# Reading a nanobody interface on a clostridial hydrogenase regulator

An arginine on a loop stood out in an otherwise helical site rich in lysine and glutamate. That site belonged to the iron-only hydrogenase system regulator from Clostridia, and the binder facing it was a nanobody (VHH). Every structure and every effect on binding here was computed rather than measured.

Target sequence: MSLTIMGILVDRRTESAPKVQEILTKFGDSILSRVGIHDPGEEDHGLITLNIRDREEKIESLSKELESLKGVNVKTVNMK

Starting nanobody: EVQLVESGGGLVQAGGSLRLSCAASGFTLSDYYVDWYRQAPGKQRVVVASITERGYAAYSNSVKGRFTISRDNAKNTVYLQMNSLKPEDTAVYYCAAEQLGRRRSGEPDYWGQGTQVTVSS

Predicted structure:
């Protein structure tokens, strides 16, 4: 079991945001908390921050699913 | 009847290869997140490889670079290709299927019966 912070940067100019939500719903049992913030700057990004508890393999699977989407970047920090 | 059935286990010398199969009947495996677990004698069952419905794979550090998980949805089967086998890979290997977002227990929906892999030095 790993306790992980995941940052998801979404370029809102693509069609990826609904697909991000769909993936997060599928992995909902891993997600302890979620905060969404719009960054309206020049690039018009959305930022989603997650606190996640699950096996490292499942957290990696989530990251790969998200990164497959256009304009989506994922960063993780393992806390435990 | 709903089943997962593993096959392909056996005895192999260190450095050798085996390919495990996990075949589903009674349900469509393509909708499932699939794990391969292994359990060595006296040890806890641990995940070694996972594959998402869309085919994205993840691996434990102990097998990364040596094992490859894949799926063939037309055959309703998930595979584990195990290369460069070591004696410490000796275990009973289980496949497990979970439909993500549908259960709150965090437990797999279905388990196979297991297949023995023995790696001799």
């Amino acid at each position: 079991m790993s306790l992980t912070i995941m940052g998801i940067l979404v370029d809102r100019r693509t069609e990826s945001a609904p697909k991000v939500q769909e993936i997060l719903t599928k992995f909902g049992d891993s997600i302890l908390s979620r905060v969404g913030i719009h960054d309206p700057g020049e690039e018009d990004h959305g930022l989603i921050t997650l606190n996640i508890r699950d096996r490292e393999e499942k957290i990696e699977s989530l990251s790969k699913e998200l990164e497959s989407l256009k304009g989506v970047n994922v960063k993780t920090v393992n806390m435990k | 009847e709903v089943q997962l059935v593993e096959s392909g286990g056996g005895l192999v010398q260190a450095g050798g290869s085996l390919r495990l199969s996990c075949a589903a009947s009674g349900f469509t495996l393509s909708d499932y997140y699939v794990d391969w677990y292994r359990q060595a004698p006296g040890k806890q069952r641990v995940v070694v490889a996972s594959i998402t419905e869309r085919g994205y794979a993840a691996y434990s550090n102990s097998v990364k670079g040596r094992f490859t998980i894949s799926r063939d949805n037309a055959k309703n089967t998930v595979y584990l290709q195990m290369n460069s086998l070591k004696p410490e890979d000796t275990a009973v290997y289980y496949c497990a299927a979970e439909q993500l977002g549908r259960r709150r227990s965090g437990e797999p929906d279905y388990w196979g019966q297991g297949t023995q892999v023995t790696v001799s030095s």

Residues are numbered sequentially along each chain, without an antibody numbering scheme. All changes were in the binder, and each mutant was built from the running best and compared with it.

## The helical face and its neighbouring loop

The first mutant combined Y56→R in CDR2 with R103→Y in CDR3. Y56 had rested against target K64, E65 and S68, while R103 had only grazed target D29. The pair was predicted to be very harmful, and no reliable bound arrangement emerged. Losing the aromatic ring's packing was a plausible cause, but the two changes could not be separated.

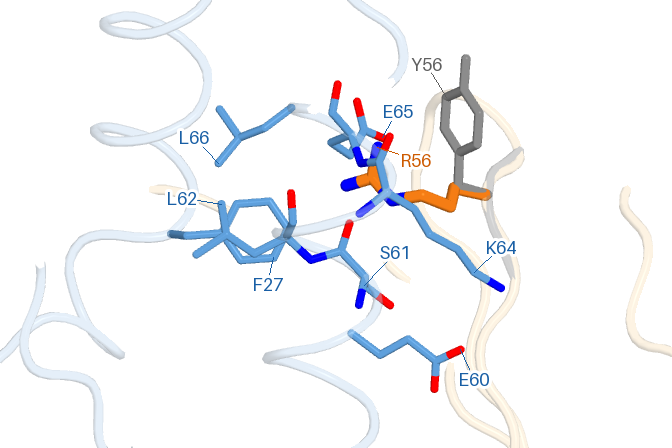
Y56→R overlaid on the earlier pose, with the old side chain in gray, the new one in orange, and target residues including K64 and E65 in blue. Here and below, any dashes link polar atoms that lie close in one sampled model; the description keeps to bonds found in a majority of the models.

Y33→E changed a CDR1 tyrosine that lay against target K58 and S61 and hydrogen-bonded to the serine. It underperformed badly in silico, leaving the nanobody's placement uncertain. A carboxylate might have paired with the lysine, but probably could not replace the ring's broad nonpolar surface.

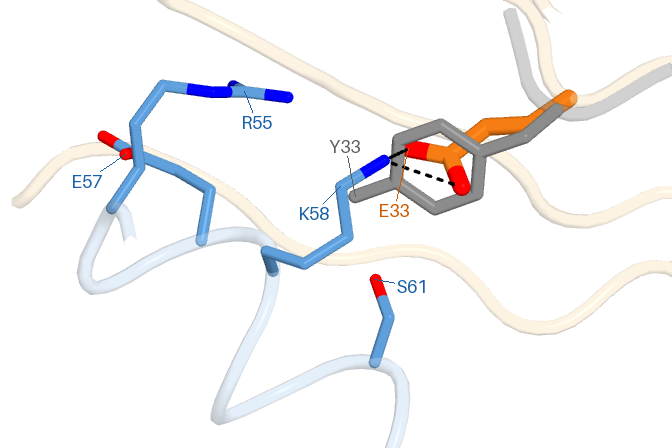
Y33→E beside target R55, E57, K58 and S61.

Y33→R put the opposite charge in place of the same ring, next to target K58 and S61. This was also predicted to be strongly harmful, with no dependable complex. Together, the two mutants suggested that the position tolerated charge of either sign poorly.

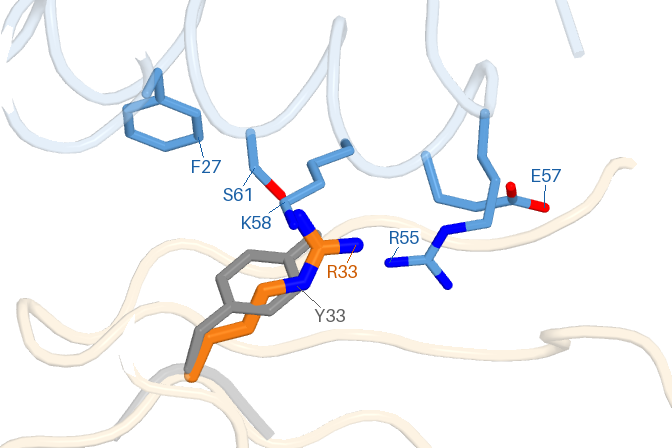
Y33→R overlaid on the earlier pose, near target F27, R55, K58 and S61.

S50→R and T52→Y came together in CDR2. S50 had brushed target R55, E57 and S61, while T52 had touched target S61 and E65, hydrogen-bonding to the latter. The mutant fell far behind in silico and could not be placed convincingly. Two large side chains may have crowded a close approach to the helix, though either alone could have been responsible.

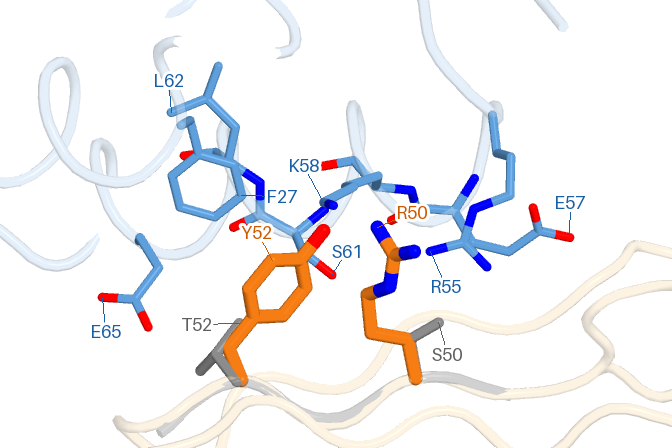
S50→R and T52→Y overlaid on the earlier pose, near target R55, E57, S61 and E65.

L100→W enlarged the CDR3 leucine that nestled against target K26 and F27. The change was predicted to do substantial harm. There was no trustworthy pose to inspect, but the rigid indole was probably too bulky for a spot that suited leucine.

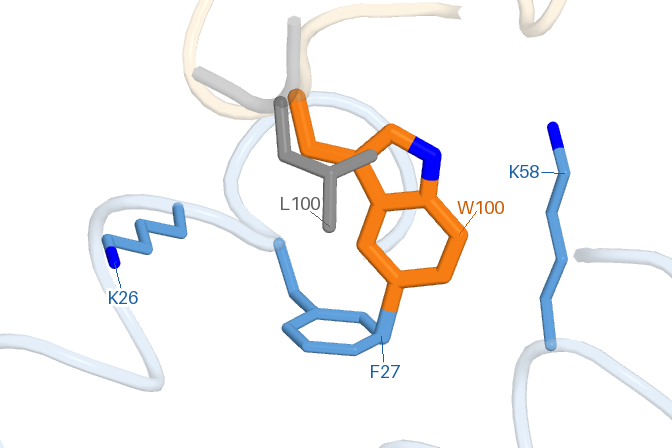
L100→W beside target K26, F27 and K58.

D35→G removed the CDR1 carboxylate that formed a salt bridge with target R55, the loop arginine. It underperformed by a wide margin in silico, with no clear binding mode. Glycine offered the arginine neither charge nor side-chain packing, and may also have loosened the binder's own strand.

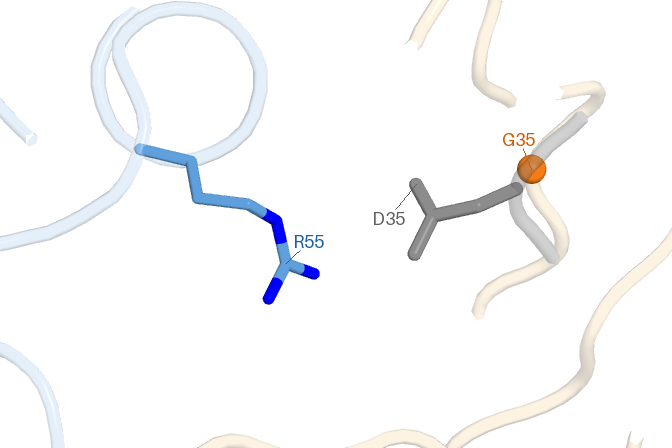
D35→G beside target R55.

## CDR2 and CDR1 along the helix

A58→G deleted a CDR2 methyl group that sat against target E57 and E60. It was predicted to be helpful, and this mutant became the running best. G58 only skimmed target E57, E60 and S61, but contacts appeared elsewhere: the binder's Y59 backbone hydrogen-bonded to target E60, and binder N61 to target E56. Binder Y33 traded its packing against target S61 for F27. Removing the methyl probably let the strand settle closer to the helix.

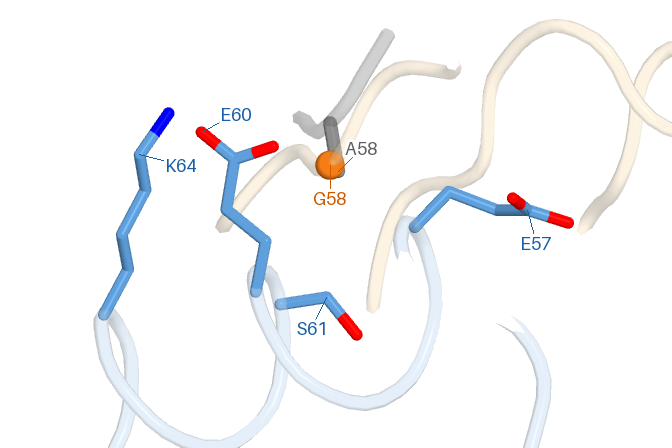
A58→G beside target E57, E60, S61 and K64.

With G58 carried forward, the next mutant paired Y33→L with Y59→N. Y33 had contacted target F27 and K58 and hydrogen-bonded to S61, while Y59 had reached target E60 through its backbone. The combination was predicted to be very harmful and gave no credible complex. Both changes removed an aromatic ring, and this mutant could not show which loss mattered.

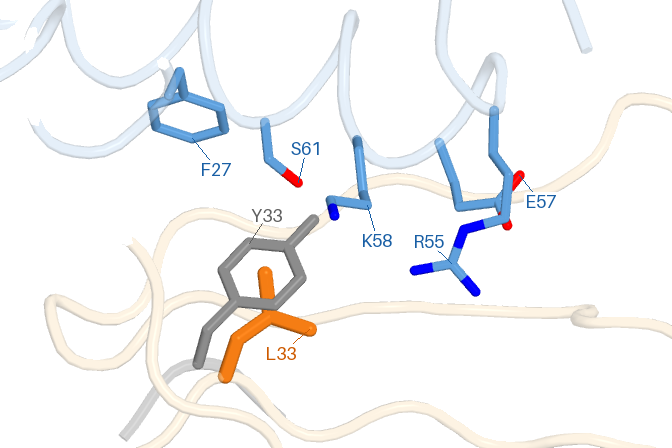
Y33→L beside target F27, R55, E57, K58 and S61.

R54→V shortened a CDR2 arginine that leaned on target E65. It underperformed in silico. Valine still touched E65, and binder E53 gained packing and a salt bridge with target K26, but binder T52 lost both its packing and its hydrogen bond with target E65. The long, positive arginine may have helped hold this loop in register over the glutamate.

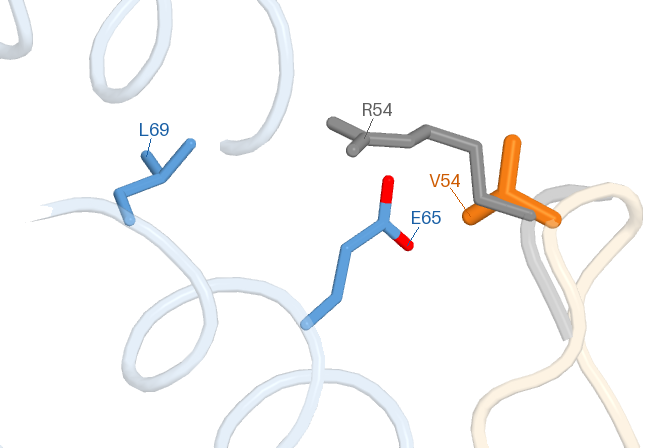
R54→V beside target E65 and L69.

D35→Y replaced the salt-bridge partner of target R55 with an aromatic residue. It was predicted to be harmful, though the complex remained interpretable. Y35 hydrogen-bonded to target R55 and lay against R55 and K58. Binder S50 gained a hydrogen bond to target S61, and binder E53 and E98 formed salt bridges with target K26 and R55, respectively, while binder Y33 and N61 lost their hydrogen bonds to the target. The new contacts apparently did not repay the loss of a well-placed negative charge.

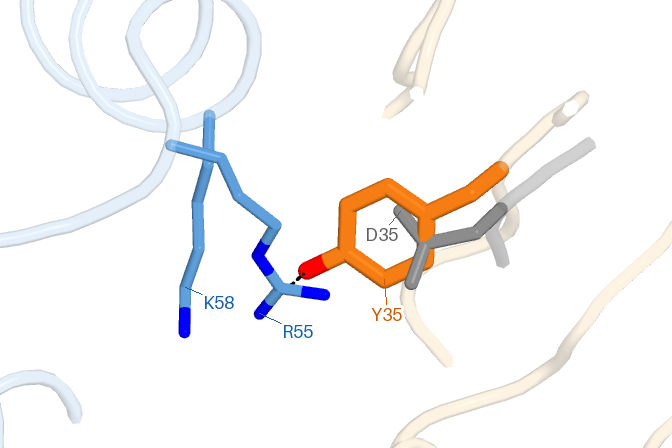
D35→Y beside target R55 and K58.

## The centre and the CDR3 edge

Y33→L was then combined with R103→G. Y33 had been lying against target F27 and K58 with a hydrogen bond to S61, and R103 had no lasting target contact. This mutant outperformed the running best in silico, so both changes were carried forward.

L33 kept the packing without the hydrogen bond, and the G103 backbone bonded to target D29. Binder E53 and E98 gained salt bridges to target K26 and R55, respectively, while binder N61 lost its bond to target E56. Leucine plausibly supplied enough nonpolar surface while glycine let CDR3 turn toward the aspartate, but neither change earned the credit alone.

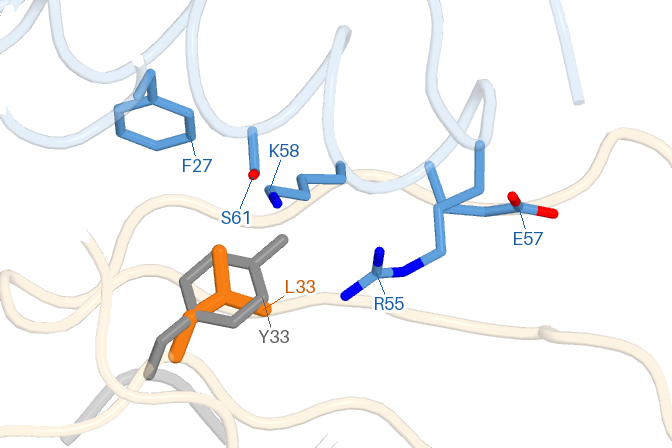
Y33→L among target F27, R55, E57, K58 and S61.

Y59→W enlarged the CDR2 residue whose backbone hydrogen-bonded to target E60. It was predicted to be severely harmful, and no stable placement was found. The contacts did not explain this, since tryptophan has the same backbone. The tyrosine might have supported the nanobody's local fold, which would also fit the earlier mutant containing Y59→N.

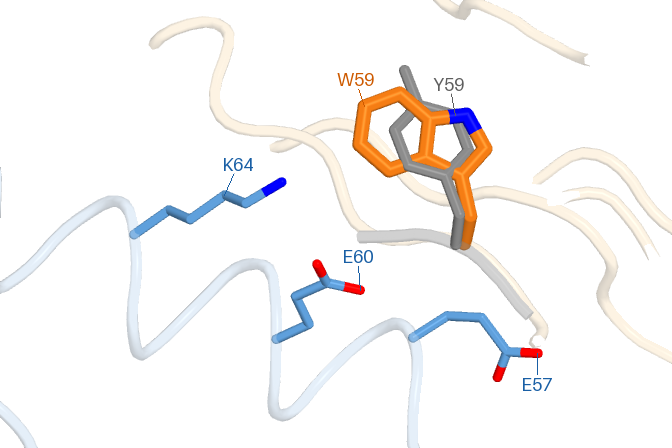
Y59→W beside target E57, E60 and K64.

G103→K and R104→N changed neighbouring CDR3 residues that both made backbone hydrogen bonds to target D29. The pair underperformed in silico. Each new residue made only glancing contact with D29, and binder E53 came close to the like-charged target E65. The loop may have needed glycine's flexibility to present its backbone, although the change at 104 could equally have contributed.

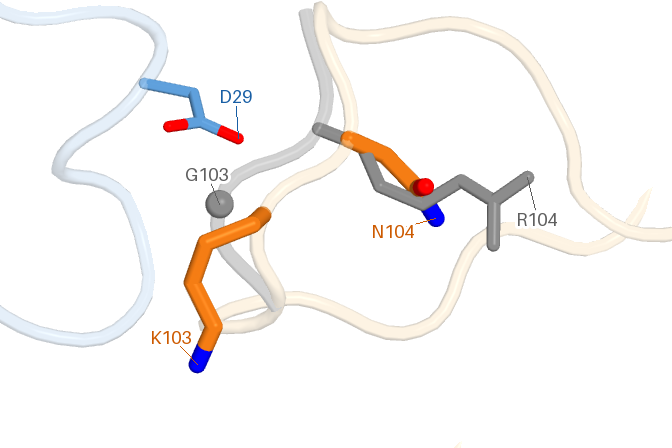
G103→K and R104→N beside target D29.

## Around the helix's charged side chains

G58→D added a carboxylate where glycine had lightly touched target E57, E60 and S61. The predicted harm was large, with no reliable pose. Aspartate probably brought both crowding and repulsion from the nearby glutamates, consistent with glycine having been favored even over alanine.

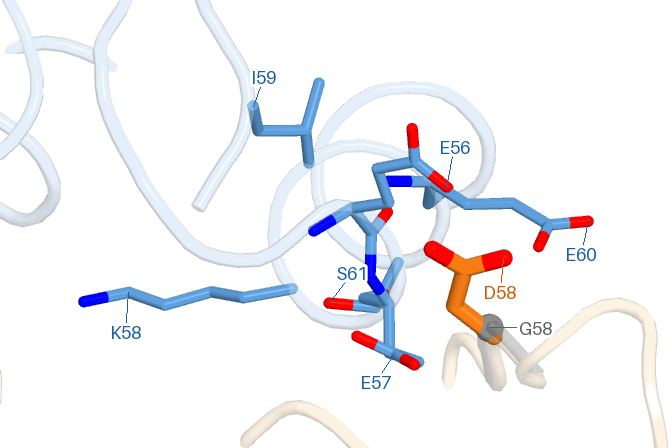
G58→D overlaid on the earlier pose, near target E56, E57, E60 and S61.

E53→P replaced a CDR2 glutamate that formed a salt bridge with target K26. It was predicted to be helpful and joined the running best. Proline made no persistent target contact, but the backbone of binder R102 gained a hydrogen bond to target D29. Proline may have stiffened CDR2 in a useful shape, and it removed a negative charge that had sat near target E65 in some earlier models. The contacts alone did not settle the reason.

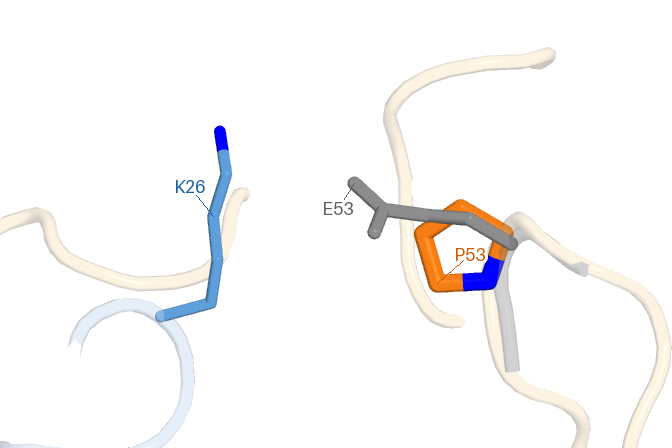
E53→P beside target K26.

L33→D put a short acid in place of the leucine resting on target F27 and K58. It underperformed heavily in silico and yielded no convincing complex. As with glutamate and arginine earlier, the likely problem was a charged group in a place better suited to nonpolar packing.

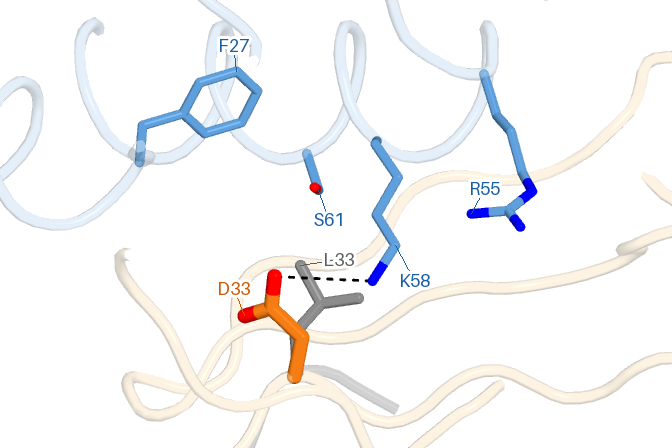
L33→D beside target F27, R55, K58 and S61.

Y56→D removed a ring that spanned target K64, E65 and S68 and by then also hydrogen-bonded to S68. It was predicted to be highly harmful, leaving the bound orientation unresolved. Aspartate probably covered too little of the helix and was repelled by target E65. Unlike the earlier pair containing Y56→R, this mutant tied the damage to position 56 itself.

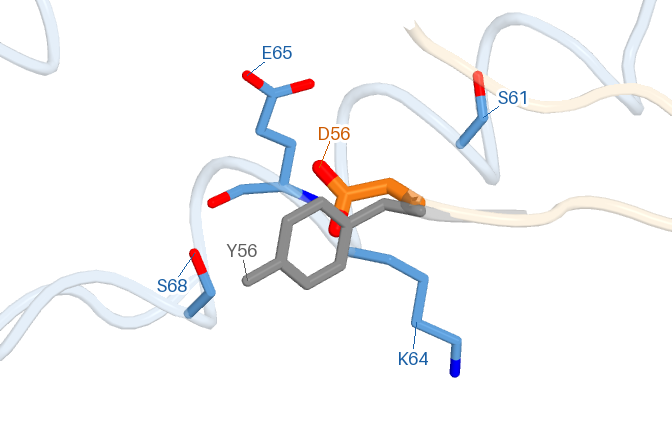
Y56→D overlaid on the earlier pose, near target S61, K64, E65 and S68.

## The whole interface

The best design overall carried Y33→L, E53→P, A58→G and R103→G. It far outperformed the starting nanobody in silico, and its interface was predicted with confidence.

Final nanobody: EVQLVESGGGLVQAGGSLRLSCAASGFTLSDYLVDWYRQAPGKQRVVVASITPRGYAGYSNSVKGRFTISRDNAKNTVYLQMNSLKPEDTAVYYCAAEQLGRGRSGEPDYWGQGTQVTVSS

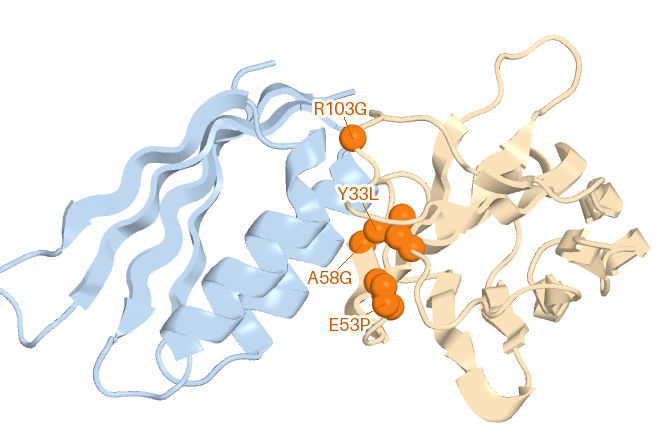
The final complex, with the target in pale blue, the binder in pale orange, and side chains that differ from the start as orange spheres.

The predictions favored a binder with uncharged packing residues among its salt bridges: leucine at 33 against target F27 and K58, leucine at 100 against target K26 and F27, and tyrosine at 56 across target K64, E65 and S68. Around them, binder D35 paired with target R55, binder E98 with target R55 and K58, and binder K64 with target E60, though of these only D35 was varied. Binder T52 and R54 covered target E65.

The models also favored a close backbone approach. Glycine suited binder position 58, next to the backbone bond from Y59 to target E60. In CDR3, the G101 backbone bonded to target K26, and the backbone of residues 102 to 104, with glycine in the middle, bonded to target D29. At binder position 53, proline was preferred even at the cost of a salt bridge.

The predictions argued against charge at binder position 33, aspartate at 56 or 58, tryptophan at 59 or 100, enlarging 50 and 52 together, and giving up D35 or R54. What they favored for this target was a snug fit, with nonpolar side chains against its phenylalanine, acids facing its loop arginine, and little bulk where CDR2 ran closest to the helix.